The target is a helix-turn-helix DNA binding domain protein.

Target sequence: MSAQLVDLTPEPDLDVVAERALLVTERLTDPRLYIELVGLCRNHPAKAAQIVMCLAAWHDGADPETLADRARTAANPEIDWRAVNWVVRERVRMPLNRAEKREVALQLAGKATDAEIGDLIGMTKHAVEKLRTRPVAS

Starting binder: HPKSVPERVLEAVLKLAALAVEYLPPEALAEFLEMAFEIMFMIANGSSDEELEEKLREARDTFRENGPEGAVERLRQ

Predicted starting complex, target first:
């Protein structure tokens, strides 16, 4: 009965799934996105599940506190994910707020030195190291 | 040194969602995924700790009622 009311066809292009998952993290505060996601869950649960599995896989492969911080930061309307992605991909300096700087540091961890990251985001290497390491939550 | 409530709730809902994808039948999965996105939306909009914990309990109850299939059937026998 219920299977006839839902479309179980998954999204074949996994890059589309990842882009949609990123959109969720970027626009969590947008009620229009929420309404679209509810519709997706009801009409295409396999596609909604792929988005959630992508988010869970990022969580499983990343520090849980870092992923939770990114979700809260993405919910902050001050984060411009396009600016963050531009800095990360092109290694250029841009005016960024603190939440955006944190995201750049997290995405570049292991790909650039803390000194190089600091030059991009206007922080000392020690500040970058403190920002990206797994802190004891307190 | 406890994680913040939003951090704990996000972690819990994502871990539970991974199980839900694996174990819930499609109609229950759709309901659960809607709740998972609702929790993420609530976190994004600064819902109170109490609201987040209550919604997480609802998500857990939905999972328990509908899966995993073996555990649900065993409990109902």
């Amino acid at each position: 009965m219920s299977a006839q009311l839902v479309d179980l066809t998954p999204e074949p292009d996994l890059d589309v799934v990842a882009e949609r998952a990123l959109l969720v993290t970027e626009r969590l505060t947008d009620p229009r996105l929420y309404i679209e996601l509810v519709g997706l869950c009801r009409n295409h649960p396999a596609k909604a599940a792929q988005i959630v599995m992508c988010l869970a896989a990022w969580h499983d492969g990343a520090d849980p506190e870092t992923l939770a911080d990114r979700a809260r930061t993405a919910a902050n309307p001050e984060i411009d994910w396009r600016a963050v992605n531009w800095v990360v991909r092109e290694r250029v300096r841009m005016p960024l707020n603190r939440a955006e700087k944190r995201e750049v540091a997290l995405q570049l961890a292991g790909k650039a030195t803390d000194a190089e990251i600091g030059d991009l985001i206007g922080m000392t290497k020690h500040a970058v190291e403190k920002l990206r390491t797994r802190p004891v939550a307190s | 040194h406890p994680k913040s409530v939003p951090e704990r709730v996000l972690e819990a809902v994502l871990k539970l969602a991974a199980l839900a994808v694996e174990y819930l039948p499609p109609e229950a999965l759709a309901e659960f995924l809607e709740m998972a996105f609702e929790i993420m939306f609530m976190i994004a909009n600064g819902s109170s700790d109490e609201e987040l914990e209550e919604k997480l309990r609802e998500a857990r109850d939905t999972f328990r009622e509908n899966g995993p299939e073996g555990a649900v059937e065993r409990l109902r026998q």

All structures here are modelled, and every effect on binding is a prediction drawn from them rather than a measurement.

The starting binder is our template until a design betters it. Its Leu14, in helix 1, touches target Leu55 and His59, and its Phe41, in helix 2, touches target Pro31 and Tyr34. Does changing leucine 14 to glutamate and phenylalanine 41 to tryptophan weaken or strengthen binding?

Prediction: It weakens binding greatly, and no reliable complex emerges. Charge at a greasy contact or an oversized ring could be responsible.

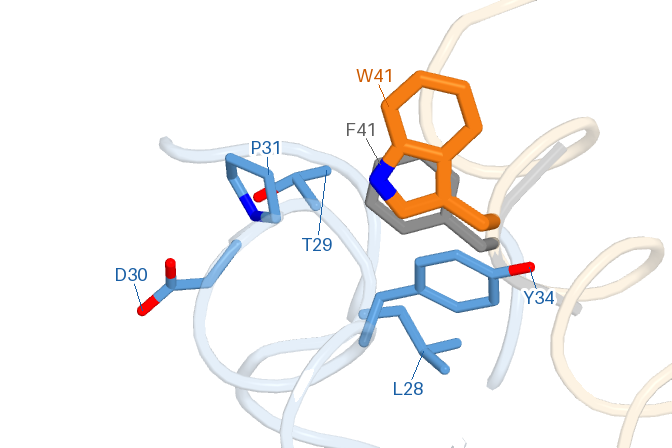
Phenylalanine 41 to tryptophan, overlaid on the template's pose near target Pro31 and Tyr34, with the old side chain gray, the new orange and target residues blue. These views use one predicted model apiece and draw its polar contacts as dashes; a bond that most other predictions lack is treated as absent in the text.

Binder Phe37, in helix 2, nestles among target Leu37, Cys41, Ile51 and Val52. How would you characterise the effect of phenylalanine 37 to leucine?

Prediction: Strongly unfavourable, with no dependable placement for the binder. Leucine is also hydrophobic, but probably cannot fill this pocket as the ring does.

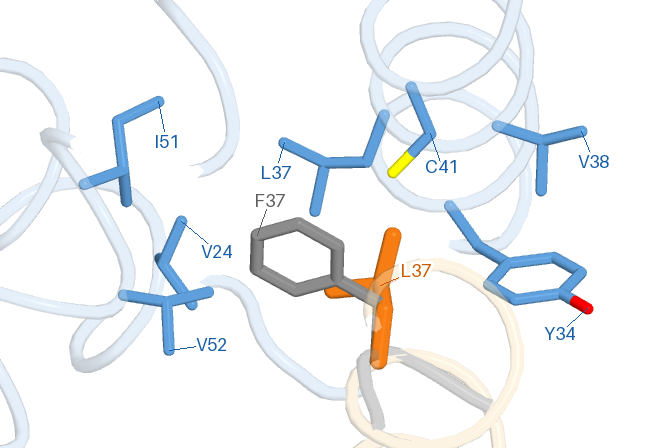
Phenylalanine 37 to leucine, overlaid on the template's pose among target Leu37, Cys41, Ile51 and Val52.

Next door, binder Glu38 leans on target Tyr34. What happens to binding with glutamate 38 to aspartate?

Prediction: It likely rises sharply, and this becomes the template. Asp38 keeps the contact and adds a hydrogen bond to Tyr34, perhaps because the shorter chain positions its carboxylate better. The binder also shifts, bringing its Phe41 onto target Leu28 and away from Pro31.

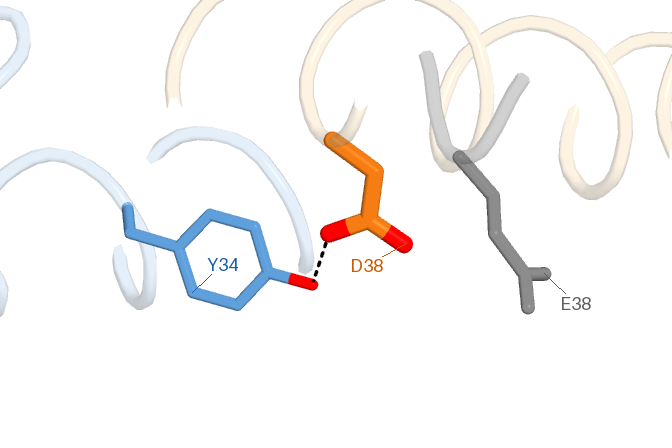
Glutamate 38 to aspartate, beside target Tyr34.

In helix 2, binder Glu34 touches target Val38 and Cys41 and forms a salt bridge with Arg42, while binder Ala44 meets target Leu28. Would glutamate 34 to aspartate with alanine 44 to serine improve our hit?

Prediction: No, a major setback, with no credible pose. Aspartate may fall short of Arg42, or polar serine may suit Leu28 poorly.

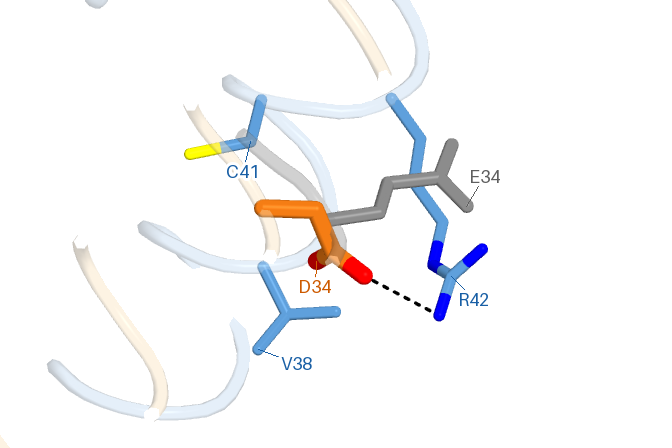
Glutamate 34 to aspartate, near target Val38, Cys41 and Arg42.

Binder Leu14 now rests against target Ala56 and His59, while Ala36, in helix 2, has no consistent partner. How do leucine 14 to tyrosine and alanine 36 to valine affect affinity?

Prediction: Affinity increases, and both edits enter the template. In a shifted pose, Tyr14 spans target Leu55, Ala56 and His59, and Val36 reaches target Val52. Either larger side chain could help by covering more hydrophobic surface.

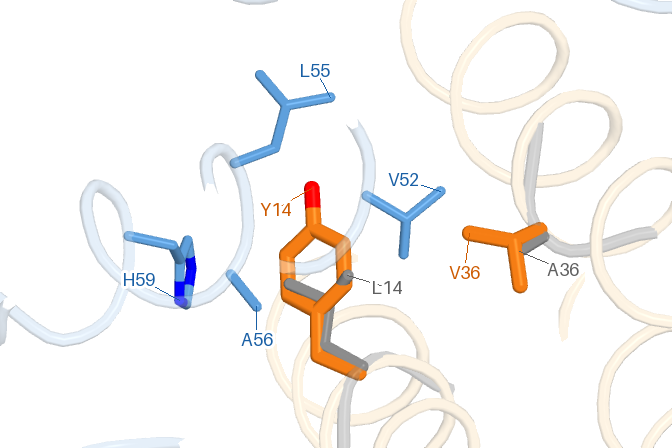
Leucine 14 to tyrosine and alanine 36 to valine, with the old binder overlaid on the new pose, by target Val52, Leu55, Ala56 and His59.

Binder Phe41 now lies among target Leu28, Leu33, Tyr34 and Leu37. Does phenylalanine 41 to aspartate weaken or strengthen binding?

Prediction: It weakens binding severely. The binder moves, and Asp41 retains only Tyr34. A short, charged group is presumably a poor partner for a cluster of leucines.

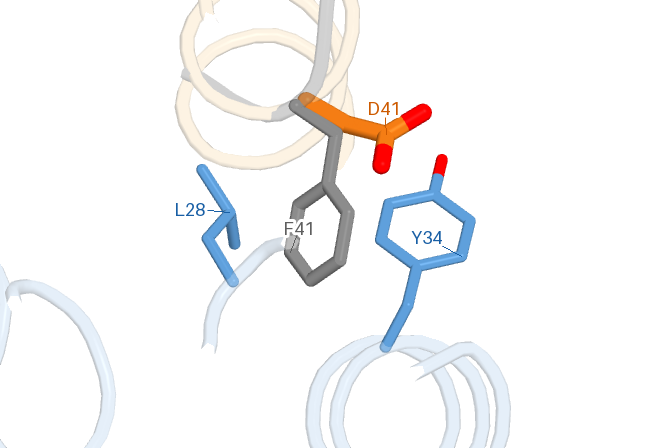
Phenylalanine 41 to aspartate, with the old binder overlaid on the new pose, near target Leu28 and Tyr34.

Binder Glu22, in helix 1, forms a salt bridge with target Arg72, and Phe41 occupies its leucine-lined patch. What is the effect of glutamate 22 to phenylalanine with phenylalanine 41 to alanine?

Prediction: Very unfavourable. Phe22 touches Arg72 but cannot pair with its charge, Ala41 only grazes Leu28, and binder Asp38 loses its hydrogen bond. The vacated patch is a plausible cause, though the lost salt bridge may contribute.

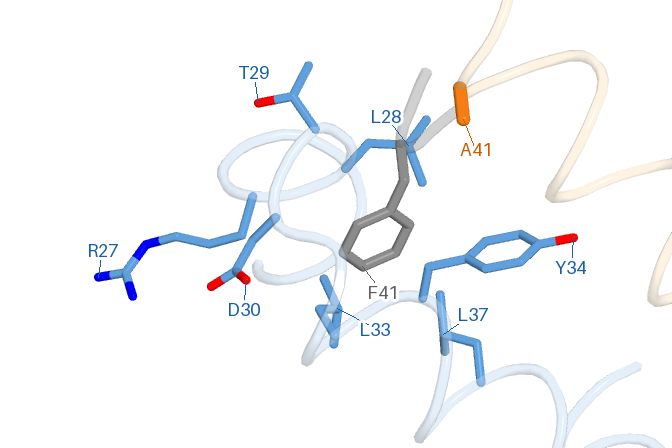
Phenylalanine 41 to alanine, facing target Leu28, Leu33, Tyr34 and Leu37.

Binder Leu10, in helix 1, just brushes target His59. What happens with leucine 10 to phenylalanine plus phenylalanine 41 to arginine, in that same patch?

Prediction: Binding likely drops steeply. As the pose shifts, Phe10 takes up His59 while binder Tyr14 loses it. Arg41 reaches target Leu28 and Tyr34 but misses Leu33 and Leu37, and the Asp38 hydrogen bond disappears. Length apparently cannot replace a nonpolar ring, although the edits are not tested separately.

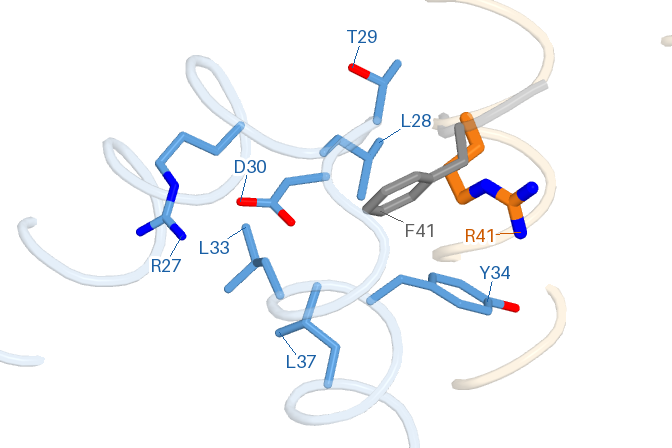
Phenylalanine 41 to arginine, facing target Leu28, Leu33, Tyr34 and Leu37.

Return to binder Phe37, enclosed by target Leu37, Cys41, Ile51 and Val52. Would phenylalanine 37 to tyrosine improve on the template?

Prediction: No, a large setback, leaving no trustworthy complex. The pocket may have neither room nor a partner for the hydroxyl. Together with the leucine result, this suggests a close fit to phenylalanine.

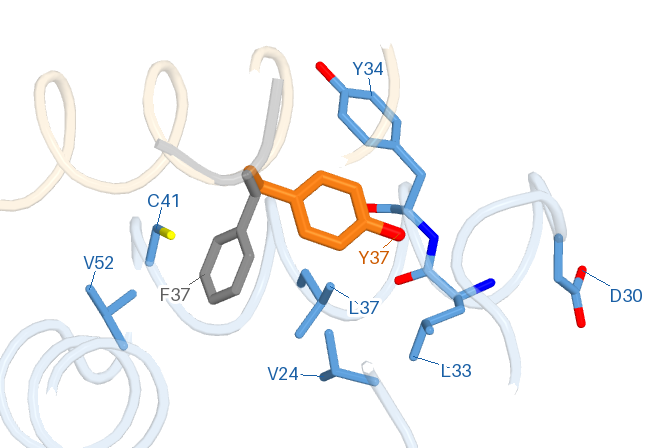
Phenylalanine 37 to tyrosine, overlaid on the template's pose near target Leu37, Cys41 and Val52.

Binder Tyr23, in helix 1, makes no lasting target contact, and Leu29, in helix 2, skims target Pro45. How do tyrosine 23 to glutamate and leucine 29 to phenylalanine affect affinity?

Prediction: Affinity decreases sharply. Glu23 grazes target Asn85 and Phe29 meets target Ala49, but binder Ala18 and Pro26 leave target Met53 and Leu8. The edits may unsettle how the helices sit.

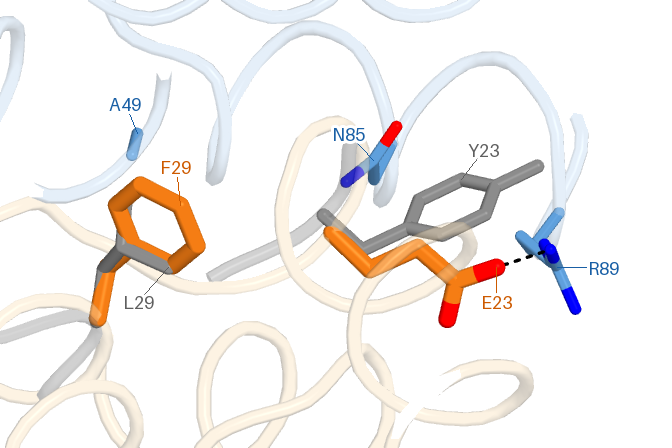
Tyrosine 23 to glutamate and leucine 29 to phenylalanine, with the old binder overlaid on the new pose, near target Ala49 and Asn85.

Consider again binder Phe41, against target Tyr34 and three leucines. Does phenylalanine 41 to tyrosine weaken or strengthen binding?

Prediction: It weakens binding, though less than aspartate does. In a shifted pose, Tyr41 touches target Thr29 and Tyr34 but none of those leucines. The ring probably preserves some fit, while its hydroxyl discourages burial.

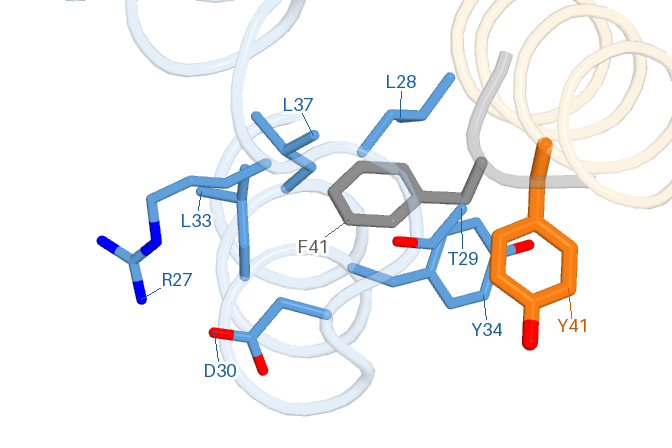
Phenylalanine 41 to tyrosine, near target Leu28, Thr29 and Tyr34.

Binder Val21, in helix 1, contacts target Ala49 and Met53, and Met40, in helix 2, contacts target Leu28 and Leu55. How would you characterise valine 21 to histidine with methionine 40 to phenylalanine?

Prediction: Unfavourable; binding suffers. Phe40 keeps both leucines, whereas His21 loses Met53. That casts suspicion on the more polar histidine without clearing the bulkier phenylalanine.

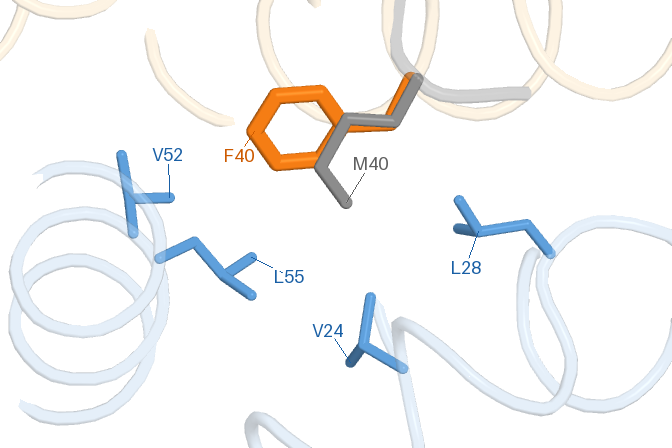
Methionine 40 to phenylalanine, near target Leu28 and Leu55.

Binder Met40 bridges those two leucines, while Gly67, in a binder loop, has no regular target contact. What happens with methionine 40 to leucine and glycine 67 to alanine?

Prediction: Binding likely goes up, and both edits join the template. Leu40 keeps only Leu28 and Ala67 gains no partner, so their own contacts do not explain the gain. The pose does shift, bringing binder Lys15 to target Ala71 and binder Glu34 back to target Val38.

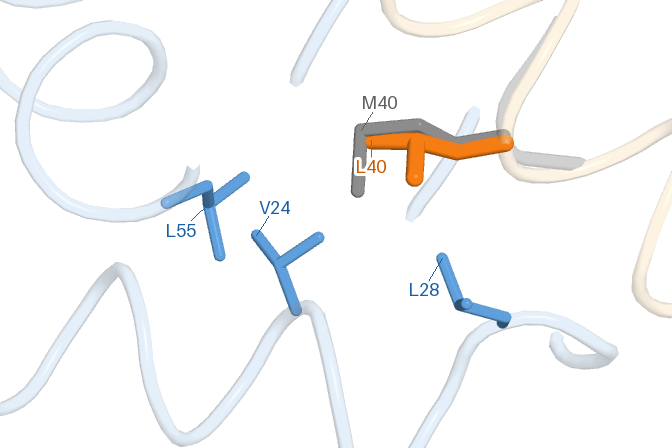
Methionine 40 to leucine, with the old binder overlaid on the new pose, near target Leu28 and Leu55.

Binder Glu27, early in helix 2, scarcely reaches target Ala3. Would glutamate 27 to valine improve our hit?

Prediction: No, it is a lateral change, and the template stays. Val27 finds no stable contact, and binder Lys15 and Leu19 slip off target Ala71 and Arg72. These peripheral contacts seem to matter little.

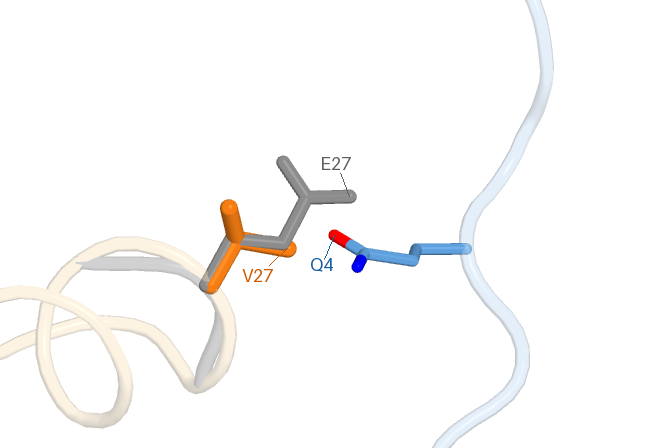
Glutamate 27 to valine, with the old binder overlaid on the new pose, near target Gln4.

Binder Leu40 sits against target Leu28, while Glu50, in helix 3, has no steady partner on the target. How do leucine 40 to arginine and glutamate 50 to serine affect affinity?

Prediction: Affinity falls greatly, and no convincing pose is found. Charge on a hydrophobic surface is the likelier cause, though serine could also disturb the binder's helix.

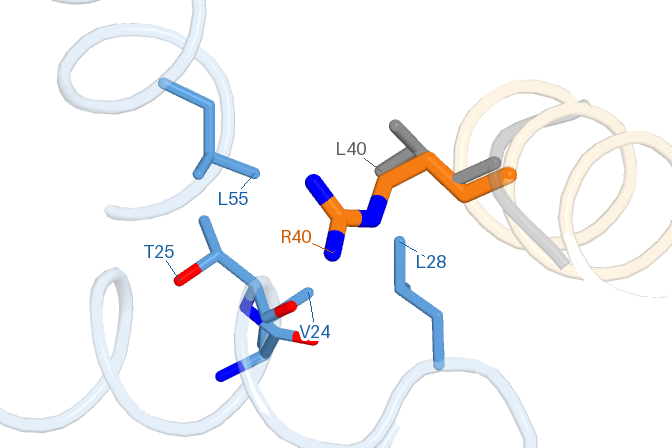
Leucine 40 to arginine, overlaid on the template's pose near target Leu28 and Leu55.

Binder Ala18, in helix 1, touches target Ala68, while Arg76, in helix 4, makes no persistent contact. Does alanine 18 to tryptophan with arginine 76 to threonine weaken or strengthen binding?

Prediction: Neither; it holds about steady, and the template stays. Trp18 reaches target Met53, Leu67 and Ala71, and Thr76 meets target Asn76. The accompanying shift in pose may offset these added contacts.

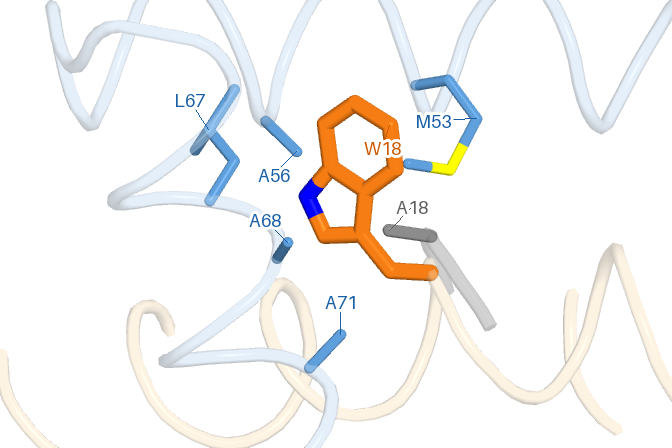
Alanine 18 to tryptophan, among target Met53, Leu67, Ala68 and Ala71.

The best design overall, predicted to bind far better than the start, carries leucine 14 to tyrosine, alanine 36 to valine, glutamate 38 to aspartate, methionine 40 to leucine and glycine 67 to alanine.

Final binder: HPKSVPERVLEAVYKLAALAVEYLPPEALAEFLEMVFDILFMIANGSSDEELEEKLREARDTFRENAPEGAVERLRQ

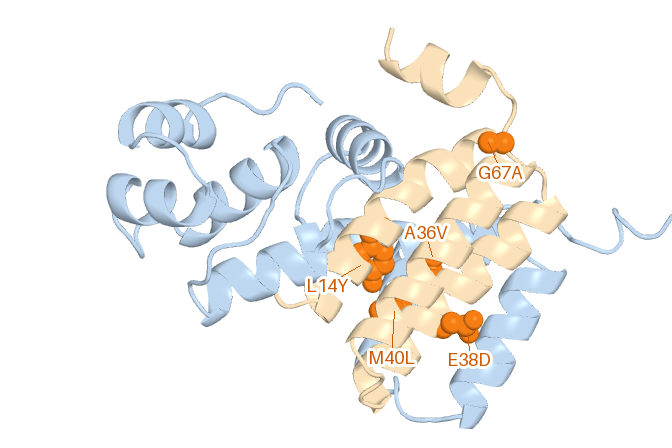
The whole final complex, with the target pale blue, the binder pale orange and the changed side chains as orange spheres.

So what does this target want? The predictions favour a hydrophobic face on binder helix 2, anchored by Phe37 against target Leu37, Cys41, Ile51 and Val52, and Phe41 against target Leu28, Leu33, Tyr34 and Leu37. Beside them, they favour a short acid, Asp38, hydrogen-bonded to target Tyr34, and keeping the longer Glu34 paired with target Arg42.

With less certainty, since the evidence comes from paired edits, they favour aromatic Tyr14 over target Leu55, Ala56 and His59, aliphatic Val21, Val36 and Leu40 at the interface, and Ala67 in the loop. They argue against charge at binder positions 14, 40 and 41, against shrinking either anchoring ring or giving it a hydroxyl, and against adding bulk merely to collect contacts.